# Tuning a minibinder against a Halorarius HTH domain-containing protein

Target sequence: MTESGCHYQLFLREDVPAHAARHQQSLVDRLRGQVDAVTVTRWPKRVRRWSDGDVLDRYDEFAHWADERDADLSPFFGSRGVYSFEDGRQFDALVLPVCCLAIYHDDELEAVYPHTAGGTHYSVEDALELLGGAEASEAQTDAEPAD

Starting binder sequence: HFLFISNLPADSKEEFKKEFISLFKYYYPDFSEEELKLFEKFFDDNFDEIYNELKDAHNDVKALSGGKYEFSPEDEEELVKNIYKHFIKYLRKQ

The target is an HTH domain-containing protein from Halorarius, possibly just one domain of it, and the binder is a 94-residue minibinder. Every structure and binding effect described here is computed, with nothing measured in the lab.

The binder's second helix runs along most of the site. Its F42, N46 and E49 lie against target F85, while its acidic E53, D56 and D60 face a basic patch formed by target K45, R46, R80 and R13. At the end of that helix, A63 and L64 meet target F76, P114, H23, V98 and C99. The third helix reaches target P17 and H19 near one end, and F85 and E86 near the other.

Each round makes one or more substitutions in the current lead, initially the starting binder, and compares the result with that lead.

## Round 1: L64→Q

L64→Q leaves computed binding about where it was. The binder's leucine sits against target H23, V98 and C99, with a backbone hydrogen bond to E125. Glutamine keeps all of this and adds a hydrogen bond to H23. Elsewhere, binder D56 gains a salt bridge to target R46, and binder D75 loses its hydrogen bond to target H19.

Glutamine's methylene groups may stand in for leucine while its amide finds a polar partner. The starting binder remains the lead.

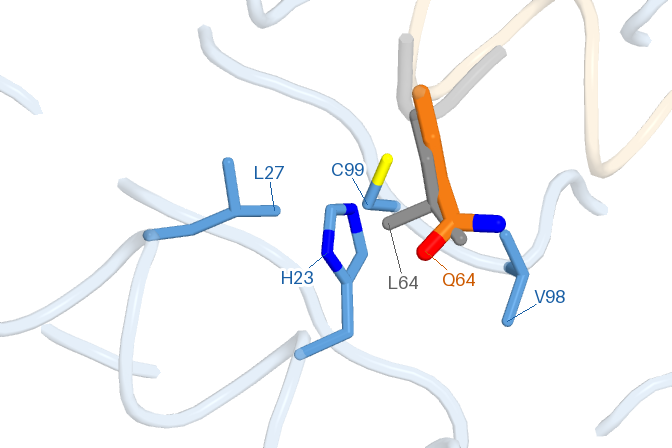
L64→Q beside target H23, L27, V98 and C99, with the old side chain in gray, the new one in orange and target residues in blue. Only one of the repeated predictions is pictured each time, with dashes for its possible hydrogen bonds; the text goes by what most predictions agree on, which may be fewer bonds.

## Round 2: E53→V

With E53→V, the design scores below the current lead. The binder's glutamate forms salt bridges with target K45 and R46, whereas valine makes no lasting contact with the target. Short and uncharged, it cannot pair with those basic side chains, which probably explains the drop. E53 stays.

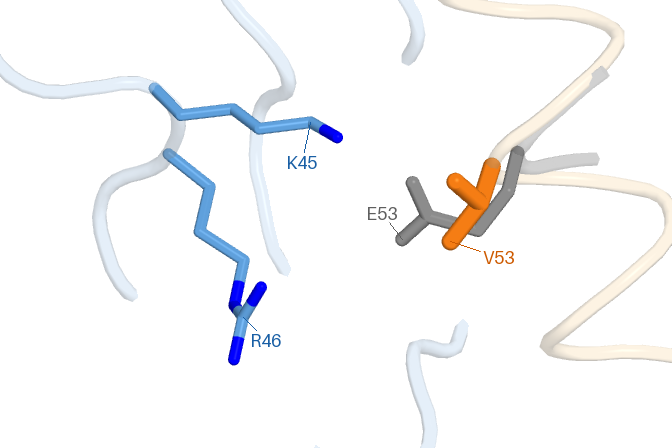
E53→V with target K45 and R46.

## Round 3: L64→N

Computed binding falls sharply with L64→N. The model no longer places the binder with confidence, so there are no new contacts to compare with leucine's hold on target H23, V98 and C99.

Polarity alone is an unlikely cause, since glutamine is tolerated here. Asparagine is one methylene shorter, and may bring its amide into a largely nonpolar spot without enough carbon to fill it. The substitution is dropped.

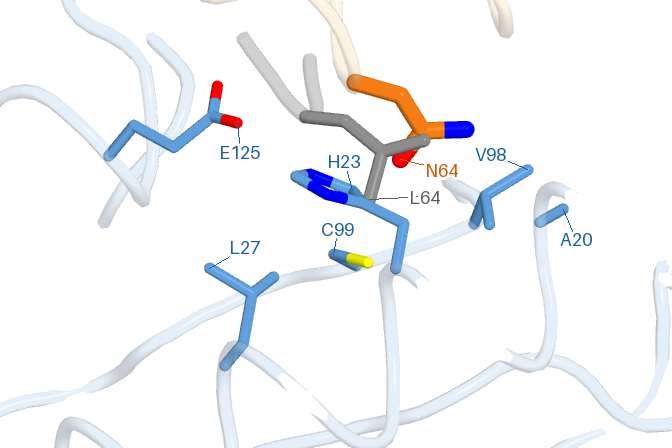
L64→N among target A20, H23, L27, V98, C99 and E125.

## Round 4: D56→Y

D56→Y scores far below the current lead. The binder's aspartate rests against target K45 and forms salt bridges with K45 and R80, while the tyrosine variant has no reliable bound arrangement. Tyrosine removes the negative charge and adds a bulky ring, and either change could disrupt this basic patch. D56 is retained.

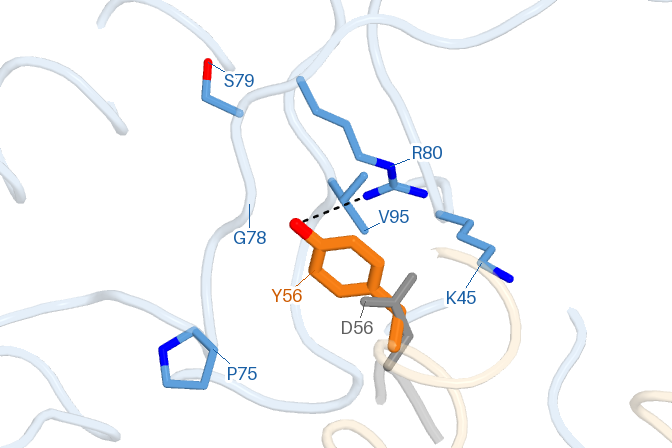
D56→Y with target K45, P75, R80 and V95.

## Round 5: E49→N + Y69→G

Together, E49→N + Y69→G make little difference to computed binding. On the binder's second helix, E49 lies against target Y83 and F85, which the shorter asparagine only grazes. Loop position 69 has no consistent target contact as either tyrosine or glycine. Its neighbor K68 loses a salt bridge to target E129.

These contacts seem dispensable in this setting, though opposing effects of the substitutions could cancel. Neither is carried forward.

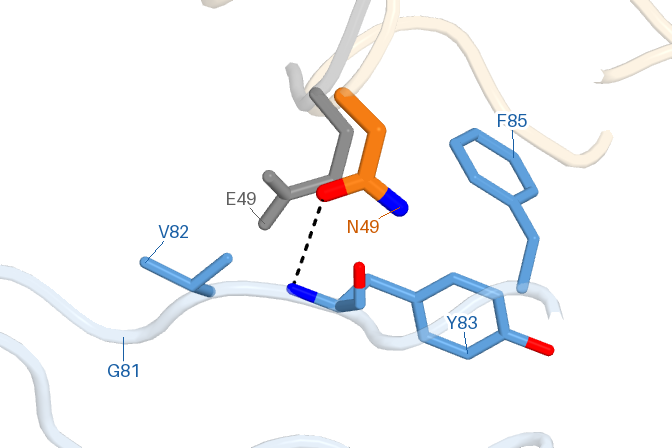
E49→N next to target V82, Y83 and F85.

## Round 6: D75→K + K89→M

The design carrying D75→K + K89→M scores about level with the current lead. Both positions are on the binder's third helix. Lysine at 75 gives up aspartate's hydrogen bond to target H19 and hardly reaches that residue. Methionine at 89 keeps lysine's contact with target F85 and E86 but cannot form the salt bridge to E86. Binder G66 also loses a backbone hydrogen bond to target S123.

Methionine resembles the nonpolar stem of lysine, so packing may matter more than charge at 89, although the pair cannot establish that. The lead is unchanged.

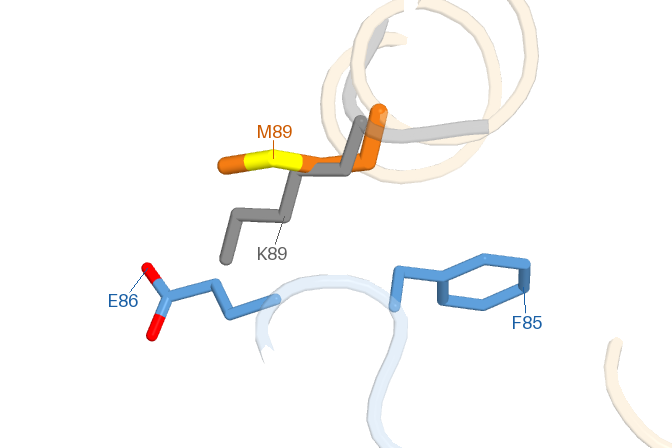
K89→M against target F85 and E86.

## Round 7: L64→I + E78→D

Computed binding goes up with L64→I + E78→D. Isoleucine keeps leucine's contacts with target H23, V98 and C99 and the backbone hydrogen bond to E125, and now also presses against E125. On the third helix, aspartate at 78 preserves glutamate's contact with target P17 while adding contact and a hydrogen bond with H19. Binder N46 picks up target Y83 as well.

Both substitutions preserve chemistry and adjust shape. Isoleucine's branching may fit the pocket better, or the shorter acid may be better placed for the histidine, but the gain cannot be assigned to either. Both enter the new lead.

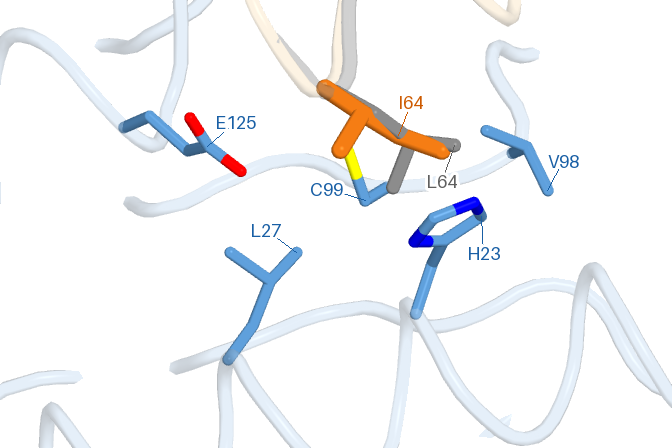
L64→I among target H23, L27, V98, C99 and E125.

## Round 8: G67→D

G67→D scores above the current lead. The glycine, in the loop after the binder's second helix, has no stable target contact. Aspartate lies against target H121 and hydrogen bonds to both its side chain and its backbone. Binder K62 also comes into contact with H121, while binder N46 and Y69 let go of target Y83 and H23, respectively.

A short hydrogen-bond acceptor seems to turn an idle loop position into an anchor on this target strand. D67 joins the lead.

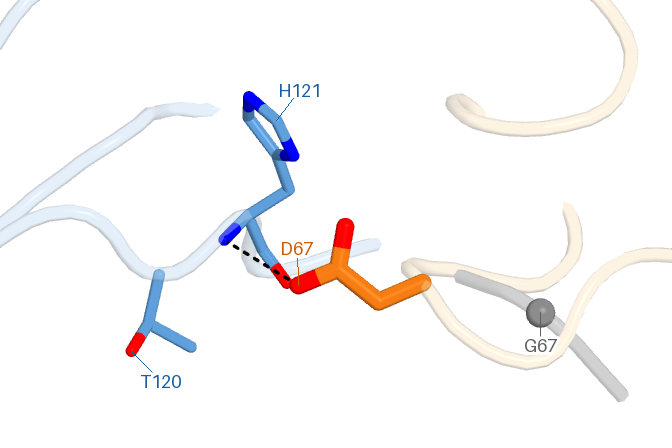
G67→D beside target T120 and H121.

## Round 9: D78→R

D78→R sends computed binding steeply down. The binder's aspartate touches target P17 and hydrogen bonds to H19, but arginine merely brushes H19. Binder E74 also loses contact with H19, and D67 loses its hydrogen bond to the backbone of target H121.

A long, positive side chain appears ill-suited to a spot that accepts either acid, and the losses elsewhere suggest a wider shift in the interface. The lead keeps D78.

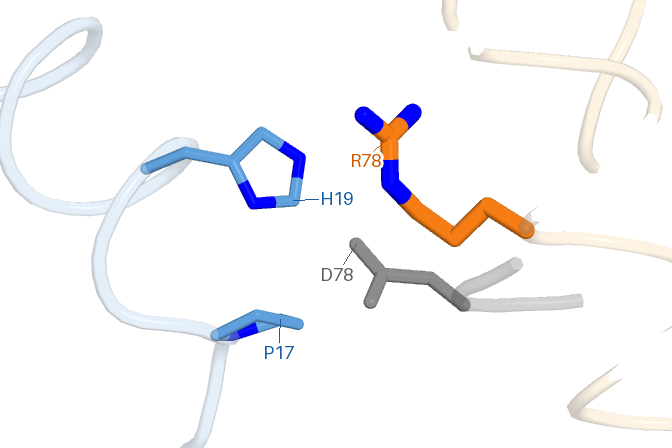
D78→R near target P17 and H19.

## Round 10: K93→R

Computed binding holds roughly steady with K93→R. Near the binder's C-terminus, lysine only skims target F85 and E86. Arginine hydrogen bonds to the backbone of F85 and lies against E86 and D87.

Its broad guanidinium group suits this acidic loop in principle, but the extra contacts bring no clear predicted benefit, and they do not reveal why. K93 stays.

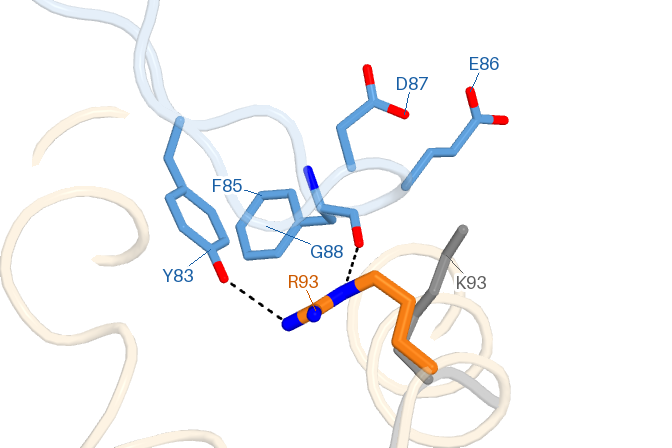
K93→R alongside target F85, E86 and D87.

## Round 11: D56→E + A63→L

The pair D56→E + A63→L scores well below the current lead, by a large margin. In the lead, binder D56 pairs with target K45 and R80, while A63 nestles against F76 and P114 and makes a backbone hydrogen bond to V124. The variant cannot be positioned confidently.

Both substitutions add bulk on the second helix. Glutamate could misplace the charge or leucine could crowd its neighbors, and this round cannot separate the two. Both are discarded.

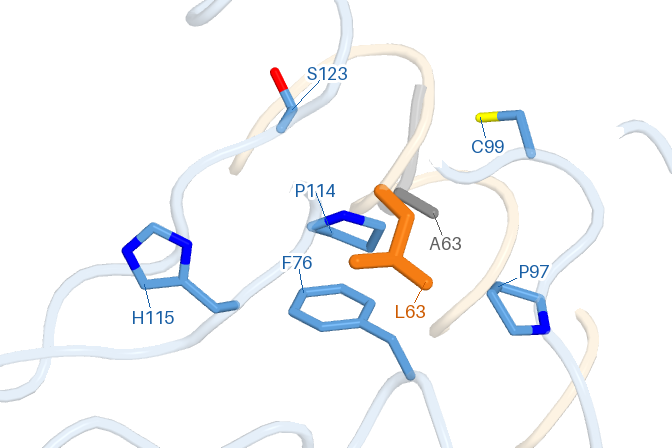
A63→L, with the variant laid onto the earlier design's pose, near target F76, P97, C99 and P114.

## Round 12: D75→E

After D75→E, computed binding goes down. Glutamate still touches target H19 but lacks aspartate's hydrogen bond to it, and binder D67 loses its bond to the backbone of target H121.

The lost H19 bond is an incomplete explanation, because it also disappears in rounds 1 and 6 without a net penalty. The longer acid may sit awkwardly beside the newer D78 or disturb the loop's hold on H121. D75 remains.

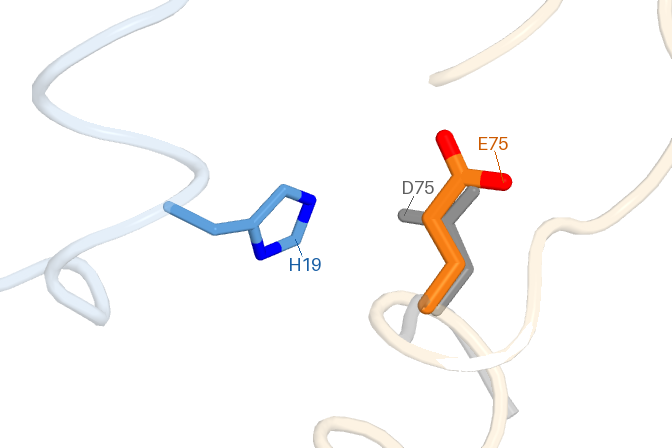
D75→E next to target H19.

## Round 13: A63→L

On its own, A63→L scores far below the current lead, again without a dependable bound structure. The binder's alanine fits against target F76 and P114 where the backbones are close enough to hydrogen bond, so there is probably no room for leucine.

This substitution is enough to account for the drop in round 11, leaving the effect of D56→E unknown. A63 is kept.

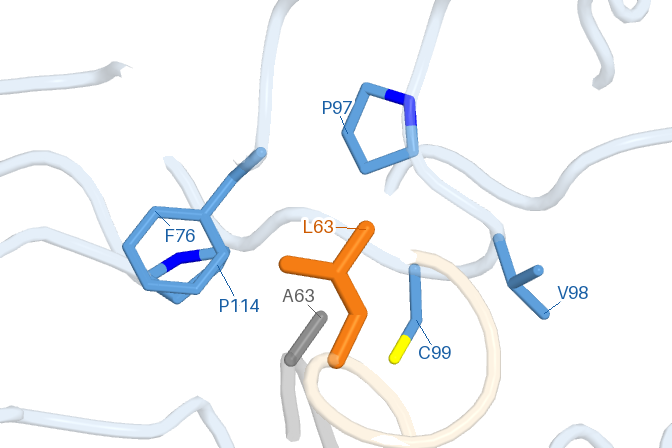
A63→L among target F76, P97, V98, C99 and P114.

## Round 14: D60→T

A large fall in computed binding follows D60→T. The binder's aspartate forms a salt bridge with target R13, hydrogen bonds to the backbone of V98 and rests against that valine. Threonine retains only the packing. Binder D56 gains a salt bridge to R13 but loses its bridge to R80 and its packing against K45, and D67 loses its bond to the backbone of target H121.

The carboxylate at 60 seems to hold the helix in register by serving a charged partner and a backbone partner at once. The lead keeps it.

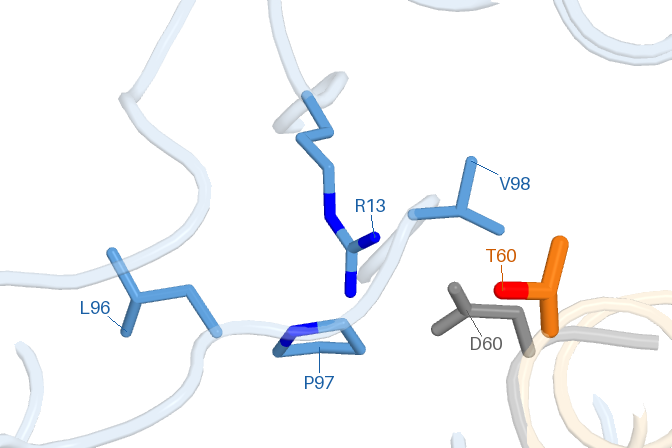
D60→T with target R13, L96, P97 and V98.

## Round 15: N59→D + D78→N

N59→D + D78→N puts the design far below the current lead. Binder N59 ordinarily lies against target P75, and D78 engages P17 and H19, but the variant yields no trustworthy complex to inspect.

Both changes are nearly neutral in size, so charge or hydrogen bonding is the likelier cause. An acid at 59 could be unfavorable against a proline and between D56 and D60, while an amide at 78 could pair less well with H19. Either or both may be responsible, and neither is adopted.

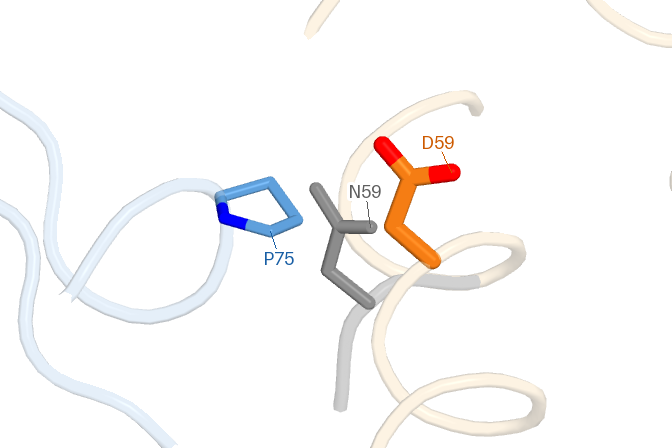
N59→D beside target P75, with the variant laid onto the earlier design's pose.

## Round 16: N46→H

With N46→H, the design scores above the current lead. The binder's asparagine touches target F85, whereas histidine lies against both Y83 and F85. Binder E49 also gains a salt bridge to target R46, and binder K89 gains contact with F85.

The flat imidazole ring plausibly offers these aromatic residues a broader surface than a small amide does. H46 is carried forward.

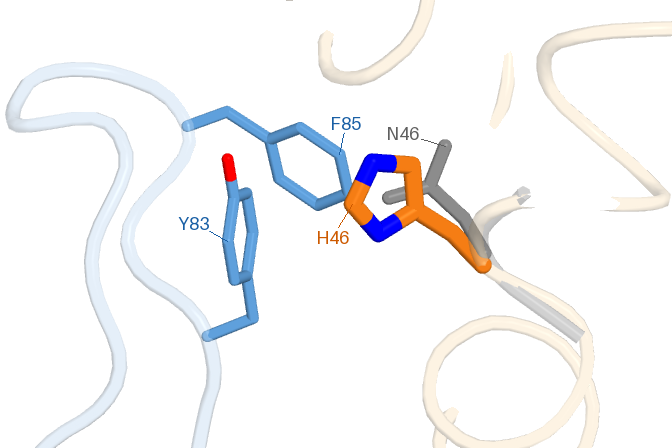
N46→H against target Y83 and F85.

## The resulting design

The best design overall carries N46→H + L64→I + G67→D + E78→D. It scores far above the starting binder, and its interface is predicted with confidence.

Final binder sequence: HFLFISNLPADSKEEFKKEFISLFKYYYPDFSEEELKLFEKFFDDHFDEIYNELKDAHNDVKAISGDKYEFSPEDEEDLVKNIYKHFIKYLRKQ

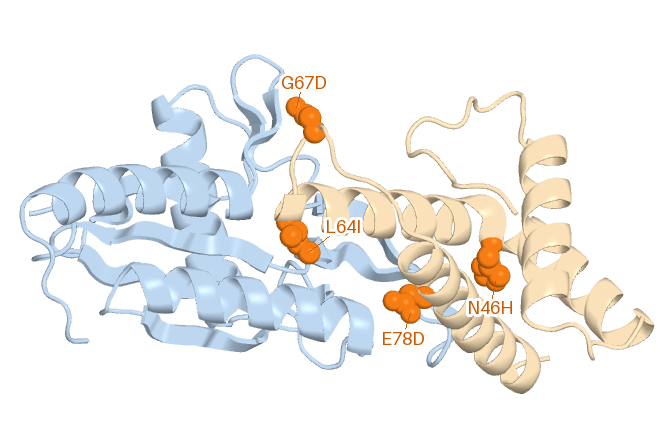
The whole final complex, with the target in pale blue, the binder in pale orange and the side chains that differ from the start as orange spheres.

## What this target wants from a binder

The predictions favor a helix that presents acids to the target's basic patch: binder E53 for K45 and R46, D56 for K45 and R80, and D60 for R13 and the V98 backbone. Further along, they favor a small alanine at 63 against target F76 and P114, and a side chain with enough nonpolar bulk at 64, such as isoleucine or leucine, against V98 and C99.

Around that core, the models prefer aspartate at 67 for target H121, histidine at 46 for Y83 and F85, and aspartates at 75 and 78 near H19 and P17. Binder positions 49, 69, 89 and 93 look more forgiving, on limited evidence.

The predictions argue against neutralizing the central acids, enlarging 63 to leucine, or using asparagine at 64, glutamate at 75 or arginine at 78. They also disfavor aspartate at 59 combined with asparagine at 78.